How does a protein get a grip on a surface where charged and oily side chains sit next to one another? Covering the hydrocarbon pays, but a charge that is stripped of water needs a partner in return. That is the problem posed by our target, a DUF1433 domain-containing protein from Listeria booriae, and the binder is a nanobody.

Here is the target sequence, which may be one domain of the protein: MHNKNVEEEAYWDKQKERITLFLKYNYEGVDKITFEDTYKLPTGTVGIDGYVNDDKELDFSADIDSGMNFEAGGSTSAKLADMSKKEYRVKKKTVSDILKENNSINN

And here is the starting nanobody: QVQLQESGGGLVQAGGSLRLSCAASRSVSDFLLTNWYRQPPGMQRELVATITLSGNLVYADSVKGRFTISRDRARNTVYLQMNSLKPEDTGVYYCNAELNLKGSTEVDSYWGQGTQVTVSS

This is the structural model for those sequences.
Amino acid sequence: MHNKNVEEEAYWDKQKERITLFLKYNYEGVDKITFEDTYKLPTGTVGIDGYVNDDKELDFSADIDSGMNFEAGGSTSAKLADMSKKEYRVKKKTVSDILKENNSINN
Amino acid sequence: QVQLQESGGGLVQAGGSLRLSCAASRSVSDFLLTNWYRQPPGMQRELVATITLSGNLVYADSVKGRFTISRDRARNTVYLQMNSLKPEDTGVYYCNAELNLKGSTEVDSYWGQGTQVTVSS
């Protein structure tokens, strides 16, 4: 039996896992992440809003291109952007880059 | 509410090995991420290793090839195997879990109290 609600829950569980890894890897001081509402844009982009450390001024939107998994898309508030690790201030590592760099070393 | 308890820290000479354990009061299969952090003396906590819900493993550059994170679902425990230890690995090691309960809109973060690792030259 095919259950679309189960597939949608699994999709967002996977994206939340990717977004959480992205935030913790690219930013310093990210202790807690709160995901809010999902959204879908007319272009087919989907996403999820959230904030970190119980501080709604440390907010983000994570955008995911149609048919893809989360990588690095979306935006952060200026306050959250100030928490970027020094080496990732200009360019964040995508989730795929994070995983590739770790897998390459262990192969 | 989740409780995390680290154990296995201690004093070890350089080149030695140590295995840290993080016992959880809840199934480790529910954790979106389980992380090991360390705090060297006088410095900020830094991420050391991550195991994700889907089984991906991520390591800090400074520990790649020497440390291995693993998960034992039957014992509700996540491990950090630390080989080829160096004095710069000295610090308090913390277990951290990110939990997204079914039906919840929030990811809750839980921390253990830490276990001391001291690597002597």
């Amino acid at each position: 039996m095919h259950n679309k609600n189960v597939e949608e829950e699994a999709y967002w569980d996977k994206q939340k896992e990717r977004i959480t890894l992205f935030l913790k890897y690219n930013y310093e001081g990210v202790d807690k992440i709160t995901f809010e509402d999902t959204y879908k844009l007319p272009t087919g982009t989907v996403g999820i809003d959230g904030y970190v450390n119980d501080d709604k001024e440390l907010d983000f939107s994570a955008d995911i291109d149609s048919g893809m998994n989360f990588e690095a898309g979306g935006s952060t508030s200026a306050k959250l952007a100030d928490m970027s690790k020094k080496e990732y201030r200009v360019k964040k590592k995508t989730v795929s880059d994070i995983l590739k760099e770790n897998n390459s070393i262990n192969n | 509410q989740v409780q995390l308890q680290e154990s296995g820290g201690g004093l070890v000479q350089a080149g030695g090995s140590l295995r840290l354990s993080c016992a959880a009061s809840r199934s480790v299969s529910d954790f979106l991420l389980t992380n090991w952090y360390r705090q060297p003396p006088g410095m900020q906590r830094e991420l050391v290793a991550t195991i994700t819900l889907s089984g991906n493993l991520v390591y800090a550059d400074s520990v790649k090839g020497r440390f291995t994170i693993s998960r034992d679902r039957a014992r509700n425990t996540v491990y950090l195997q630390m080989n080829s230890l160096k004095p710069e690995d000295t610090g308090v090691y913390y277990c951290n879990a990110e939990l997204n309960l079914k039906g919840s809109t929030e990811v809750d973060s839980y921390w253990g109290q830490g276990t001391q690792v001291t690597v002597s030259s």

Residues are numbered sequentially along each chain, with no antibody scheme. All structures and binding effects here come from a computer model's assessment of the interface, and none is measured.

On the target, one helical stretch presents Lys16, Glu17, Thr20, Leu21, Lys24 and Tyr25, another presents Ile98, Leu99 and Asn102, and a strand runs from Lys32 to Phe35. At the outset, the nanobody's CDR1 rests on the first stretch, CDR2 reaches both, and CDR3 meets the strand and Lys24. Each variant is built on the best design so far, the incumbent, and is compared with it.

We begin with Leu32Asn, which scores below the starting design. This CDR1 leucine lies against the target's Lys16 and Glu17, and with asparagine the model cannot place the binder reliably. Even charged residues have hydrocarbon stems, and a short polar amide is plausibly a poor cover for them.

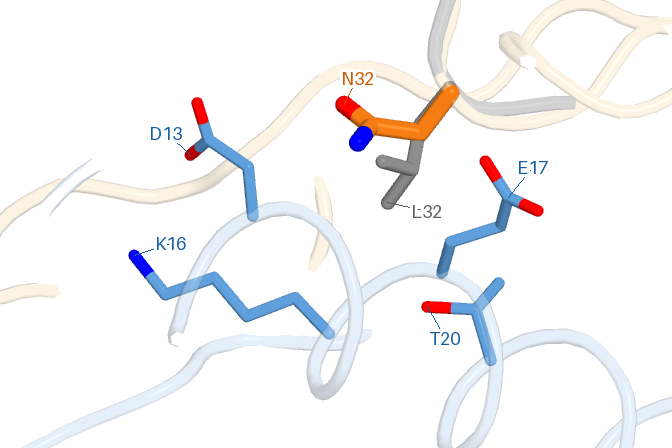
Leu32Asn, overlaid on the earlier pose, near target Lys16 and Glu17, with the old side chain gray, the new one orange and target residues blue. Each close-up shows one of several predicted models, with close polar atoms joined by dashes; the text goes by what most predictions agree on, which may be fewer bonds.

Leu32Met + Asn35Trp is disfavored by the calculation. Methionine keeps position 32 hydrophobic but loses leucine's branching, while tryptophan puts a large ring where the binder's Asn35 only grazes target Lys24. No dependable pose emerges, and we cannot tell which mutation is responsible.

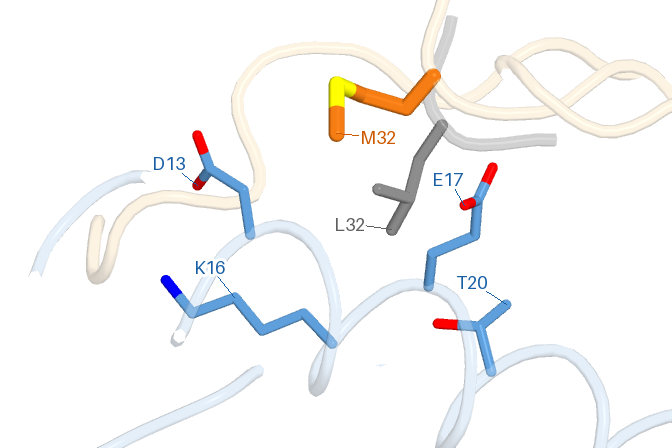
Leu32Met beside target Asp13, Lys16, Glu17 and Thr20.

Ser54His is predicted to bind worse. In CDR2, Ser54 hydrogen-bonds to the target's Glu17 through both its backbone and its hydroxyl. Histidine can donate a hydrogen bond too, but from the end of a much bulkier side chain. The pose becomes uncertain, suggesting that the carboxylate suits a compact donor close to the main chain.

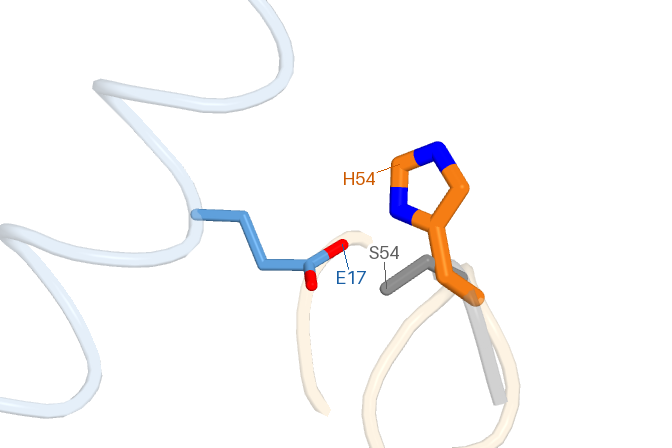
Ser54His and the target's Glu17.

Asn56Lys scores below the incumbent. Asn56, also in CDR2, rests against target Leu99. Lysine brings extra length and a positive charge to that hydrophobic neighbor, and may simply fit badly, though without a trustworthy structure that remains an inference.

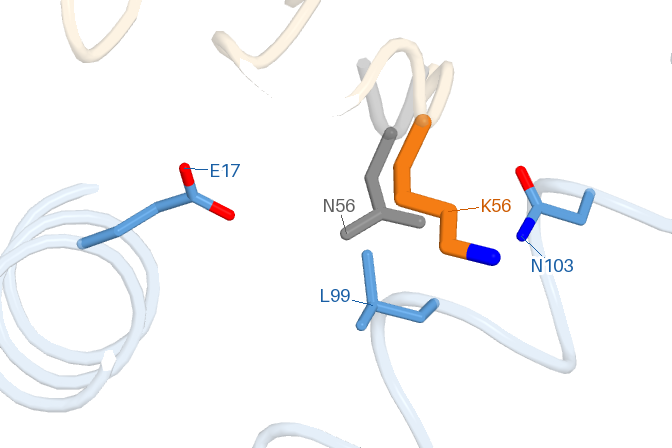
Asn56Lys with target Glu17, Leu99 and Asn103.

The calculation disfavors Thr50Arg + Thr105Lys. The binder's Thr50, in CDR2, just brushes target Leu21, while Thr105, in CDR3, makes a main-chain hydrogen bond with target Phe35. Both small residues become long cations, and the model finds no convincing arrangement. Either could be the cause.

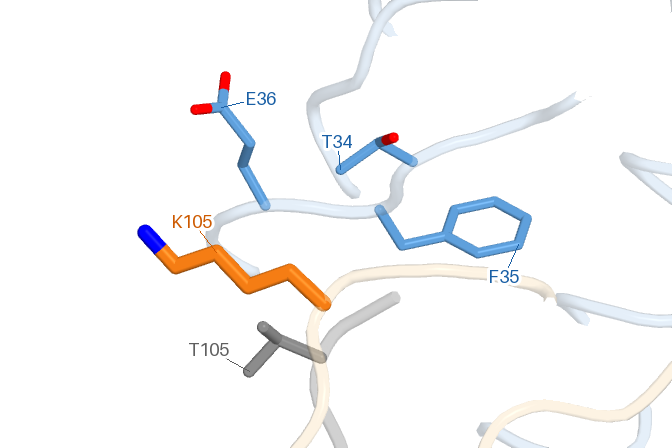
Thr105Lys alongside target Thr34, Phe35 and Glu36.

Glu106Gln scores about level with the incumbent. The CDR3 glutamate lies against target Thr34, whereas the neutral glutamine makes only glancing contact with Thr34 and Lys32. Elsewhere, the binder's Leu47 settles against target Lys24 and its Thr50 hydrogen-bonds to target Tyr25, but the bonds from binder Thr52 to Glu17 and from binder Asn96 to Lys24 disappear. These changes may roughly cancel. We keep the starting design.

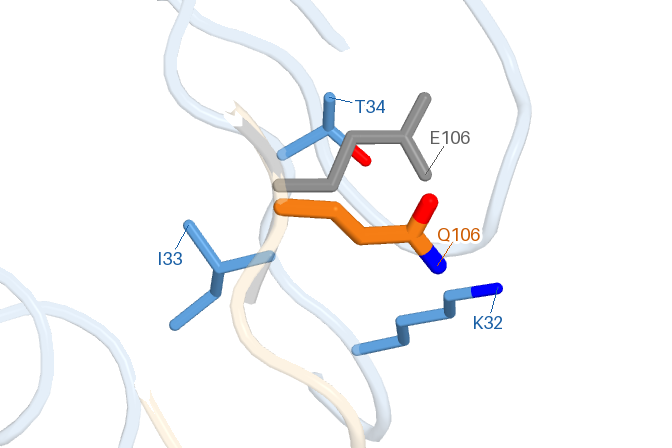
Glu106Gln next to target Lys32, Ile33 and Thr34.

With Val58His, the nanobody is predicted to bind worse. Val58, in CDR2, nestles among the target's Leu21, Tyr25, Ile98 and Asn102, a largely hydrophobic patch where the two helical stretches meet. A bigger, polar imidazole would have to shed water and find room there, which may be why the binder no longer has a well-defined position.

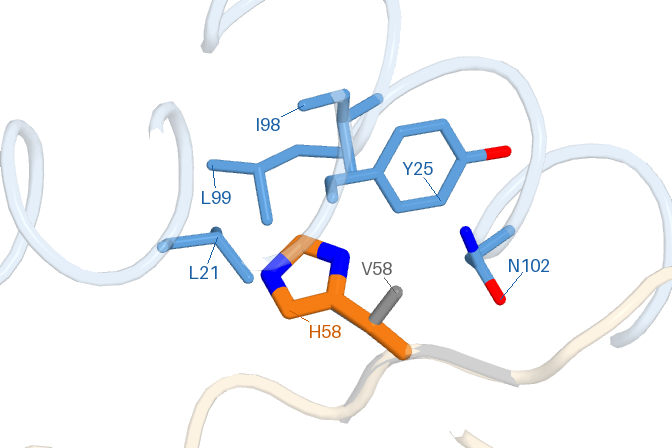
Val58His, superimposed on the earlier pose, among target Leu21, Tyr25, Ile98, Leu99 and Asn102.

Asn100Lys is strongly favored by the calculation. The CDR3 asparagine hardly reaches the target's Asp13 and Lys16, but lysine lies against Asp13 and forms a salt bridge with it. Length and complementary charge offer a natural explanation, although the wider interface shifts too. Binder Arg45 pairs with target Asp31, binder Tyr37 bonds to the backbone of target Val30, and binder Leu33 meets target Glu17, while the bond from binder Asn96 to target Lys24 is lost. This variant becomes the incumbent, and Lys100 is carried forward.

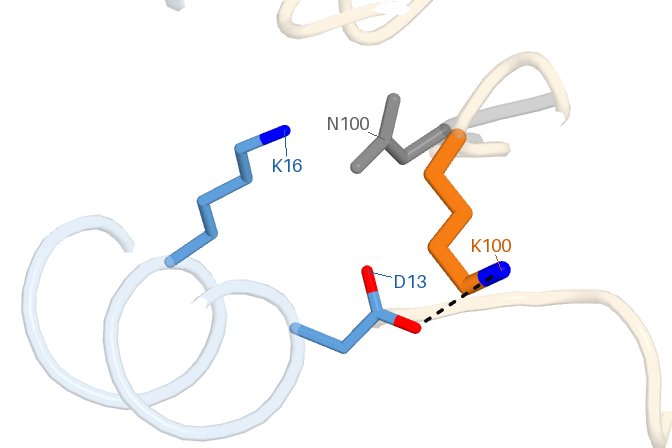
Asn100Lys with the target's Asp13 and Lys16.

Asn56Asp is neither favored nor disfavored. Aspartate has nearly the shape of asparagine and preserves the contact with target Leu99, although it puts a negative charge near target Glu17. Shape seems to matter more than that repulsion. With nothing gained, Asn56 stays.

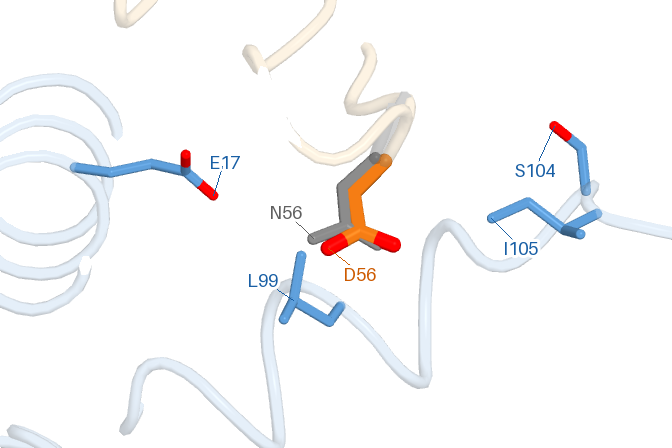
Asn56Asp near target Glu17, Leu99, Ser104 and Ile105.

Asn56Lys, now on the Lys100 background, scores far below the incumbent. Once again, replacing the residue that leans on target Leu99 leaves the pose unresolved. Charge pairing with Glu17 alone would predict that lysine beats aspartate, and we see the reverse. A need for a short side chain would fit both substitutions.

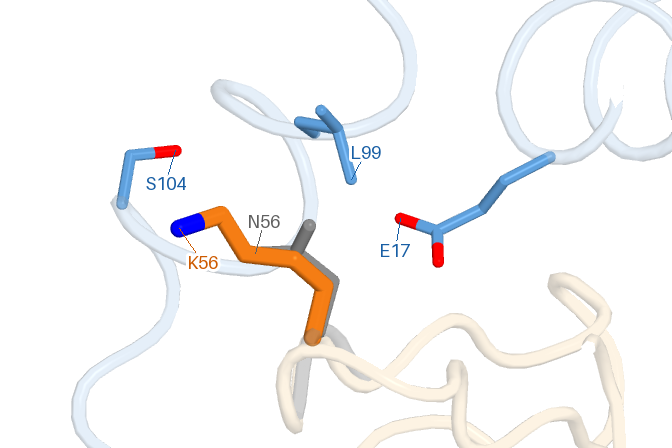
Asn56Lys in the neighborhood of target Glu17, Leu99 and Ser104.

Leu33Tyr + Asn56Lys is predicted to bind far worse. The CDR1 leucine sits against target Glu17 and Thr20, Asn56 sits against target Leu99, and the double variant cannot be placed with any assurance. Because the lysine is already heavily disfavored on its own, this tells us little about the tyrosine.

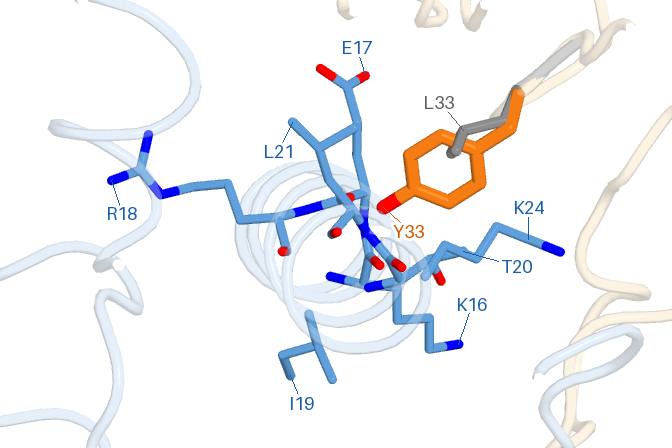
Leu33Tyr, laid over the earlier pose, with target residues including Glu17, Thr20, Leu21 and Lys24.

Leu32Phe is strongly disfavored. Phenylalanine is hydrophobic, like the leucine that covers target Lys16 and Glu17, yet it yields no reliable complex. Taken with the asparagine and methionine variants, this suggests that leucine's particular size and branching suit this surface, and that oiliness alone is not enough.

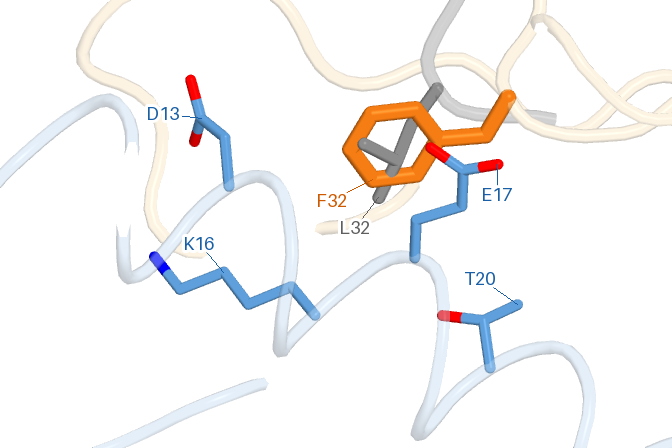
Leu32Phe facing target Asp13, Lys16, Glu17 and Thr20.

Val107Glu scores far below the incumbent. This CDR3 valine lies against the aromatic Phe35 of the target's strand. Glutamate exchanges a branched hydrocarbon, well suited to strand geometry, for a carboxylate that is costly to remove from water. The model loses its hold on the pose, as we might expect if this contact needs to be nonpolar.

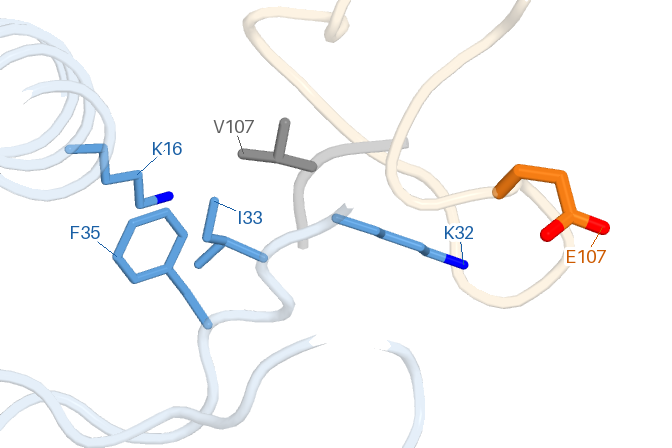
Val107Glu, overlaid on the earlier pose, near target Lys16, Lys32, Ile33 and Phe35.

The calculation strongly disfavors Thr52Val + Thr105Ser. In the incumbent, the binder's Thr52 touches and hydrogen-bonds to target Glu17, while its Thr105 touches target Phe35 and bonds to that residue's backbone. Valine removes the hydroxyl from the first position, and serine removes a methyl from the second. Either loss could matter, and no credible structure is available to help separate them.

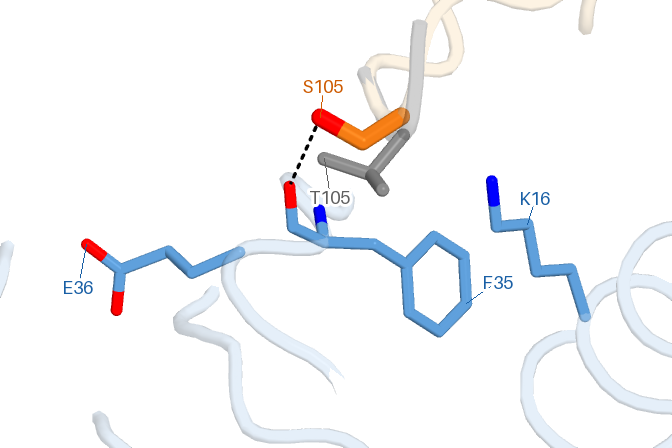
Thr105Ser with target Lys16, Phe35 and Glu36.

Thr105Pro + Asp108Asn is predicted to bind far better. Both mutations lie in CDR3, along the target's strand. Pro105 makes a main-chain hydrogen bond with target Phe35, necessarily through its carbonyl, since proline has no amide hydrogen. Asp108, despite its salt bridge in the starting design, has no persistent contact in the incumbent, whereas Asn108 rests against target Lys32. The binder's Glu106 also meets Lys32, and its Ser109 lies against target Asp31 and pairs with that backbone.

Some helix contacts are given up: binder Leu32 leaves Lys16, Leu33 leaves Glu17, and Tyr37 loses its bond to Lys24. Perhaps proline stiffens the loop in a useful shape, or perhaps removing a negative charge eases the approach to Asp31. Neither mutation is tested alone, so the credit belongs to the pair, and both join Lys100 in the new incumbent.

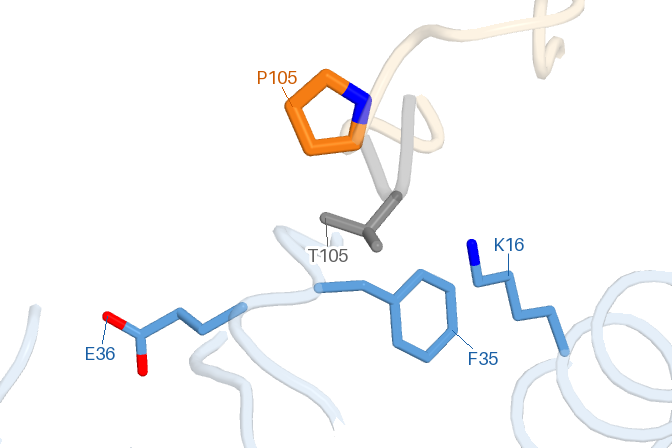
Thr105Pro beside target Lys16, Phe35 and Glu36.

Glu98Asp scores above the incumbent. At this CDR3 position, both acids lie against target Lys24 and form a salt bridge with it. With aspartate, however, the binder's Asn96 and Ser109 also hydrogen-bond to that lysine, while its Lys100 loses contact with target Lys16. Shortening the acid by one methylene plausibly holds Lys24 where its other partners can reach it. Asp98 is carried forward.

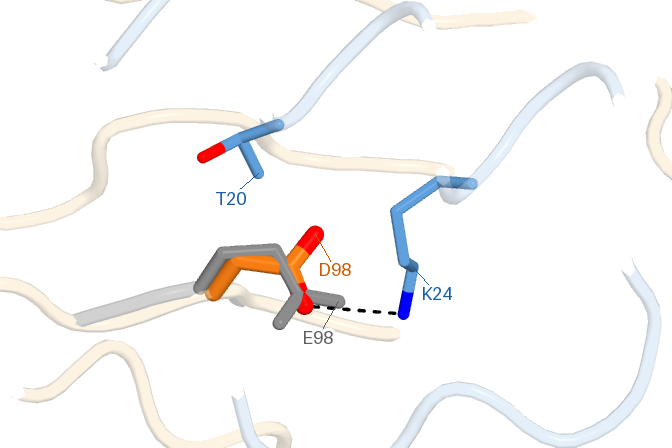
Glu98Asp with the target's Thr20 and Lys24.

Thr50Asn is predicted to bind far worse. Threonine and asparagine alike make only marginal contact with target Leu21, so the contacts do not explain the drop. The branched threonine might help support the shape of CDR2, but that is conjecture.

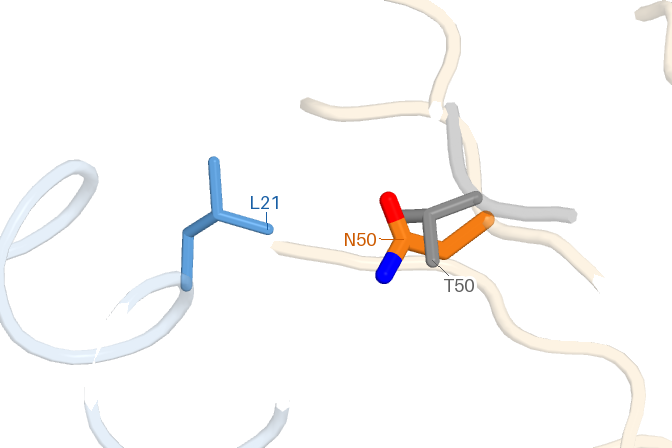
Thr50Asn and the target's Leu21.

Leu33Tyr, this time alone, scores far below the incumbent. The binder's Leu33 now fits against target Thr20, Leu21 and Lys24, and tyrosine leaves the binding mode in doubt. A long, rigid phenol probably crowds this part of the helix, right beside the polar network around Lys24. Leucine stays.

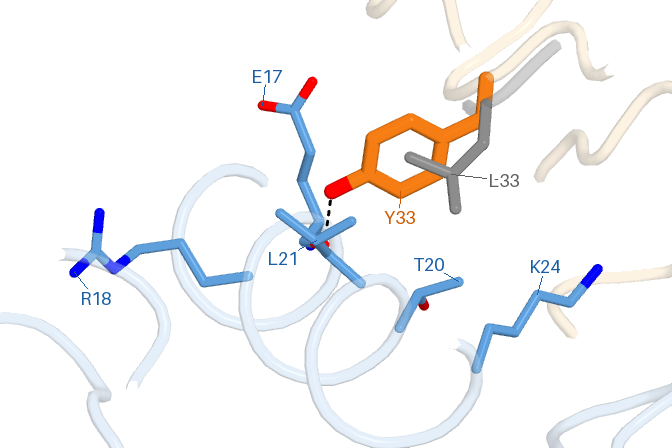
Leu33Tyr among target Glu17, Arg18, Thr20, Leu21 and Lys24.

The best design overall is therefore Glu98Asp + Asn100Lys + Thr105Pro + Asp108Asn, with every retained mutation in CDR3. It is predicted to bind far better than the starting nanobody, and its modelled interface is confident.

Here is its sequence: QVQLQESGGGLVQAGGSLRLSCAASRSVSDFLLTNWYRQPPGMQRELVATITLSGNLVYADSVKGRFTISRDRARNTVYLQMNSLKPEDTGVYYCNADLKLKGSPEVNSYWGQGTQVTVSS

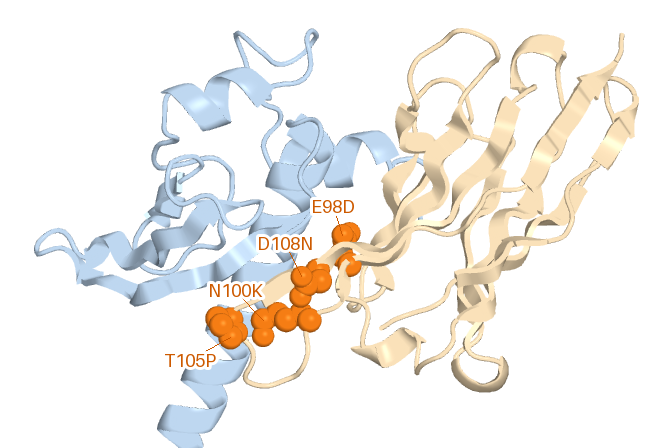
The whole final complex, with the target pale blue, the binder pale orange and the side chains that differ from the start as orange spheres.

So what does this target want from a binder? On its helices, the predictions favor compact hydrophobic side chains: leucine at binder positions 32 and 33, against Glu17 and the Thr20, Leu21 and Lys24 surface, and valine at 58, in the patch around Tyr25 and Ile98. They also favor short polar partners for the charges. The binder's Thr52 and Ser54 hydrogen-bond to target Glu17, and its Asp98, helped by Asn96 and Ser109, holds target Lys24. Binder position 56 takes asparagine or aspartate beside target Leu99.

Along the target's strand and the adjoining Asp31, the calculations favor main-chain pairing from binder positions 105, 107 and 109, with a nonpolar Val107 against Phe35 and with Pro105 and Asn108 taken together. Binder Glu106 ends up in a salt bridge with target Lys32, though glutamine is tolerated on the starting background. Lysine is favored at binder position 100, with a caution: its bridge to target Asp13 does not appear in the final model, where it sits near the like charge of Lys16.

The predictions argue against aromatic rings at binder positions 32, 33, 54 and 58, asparagine at 32 or 50, lysine at 56 and glutamate at 107. In these models, the site prefers close-fitting CDR1 and CDR2 side chains, and a CDR3 that follows the strand while bringing a short acid to the target's Lys24.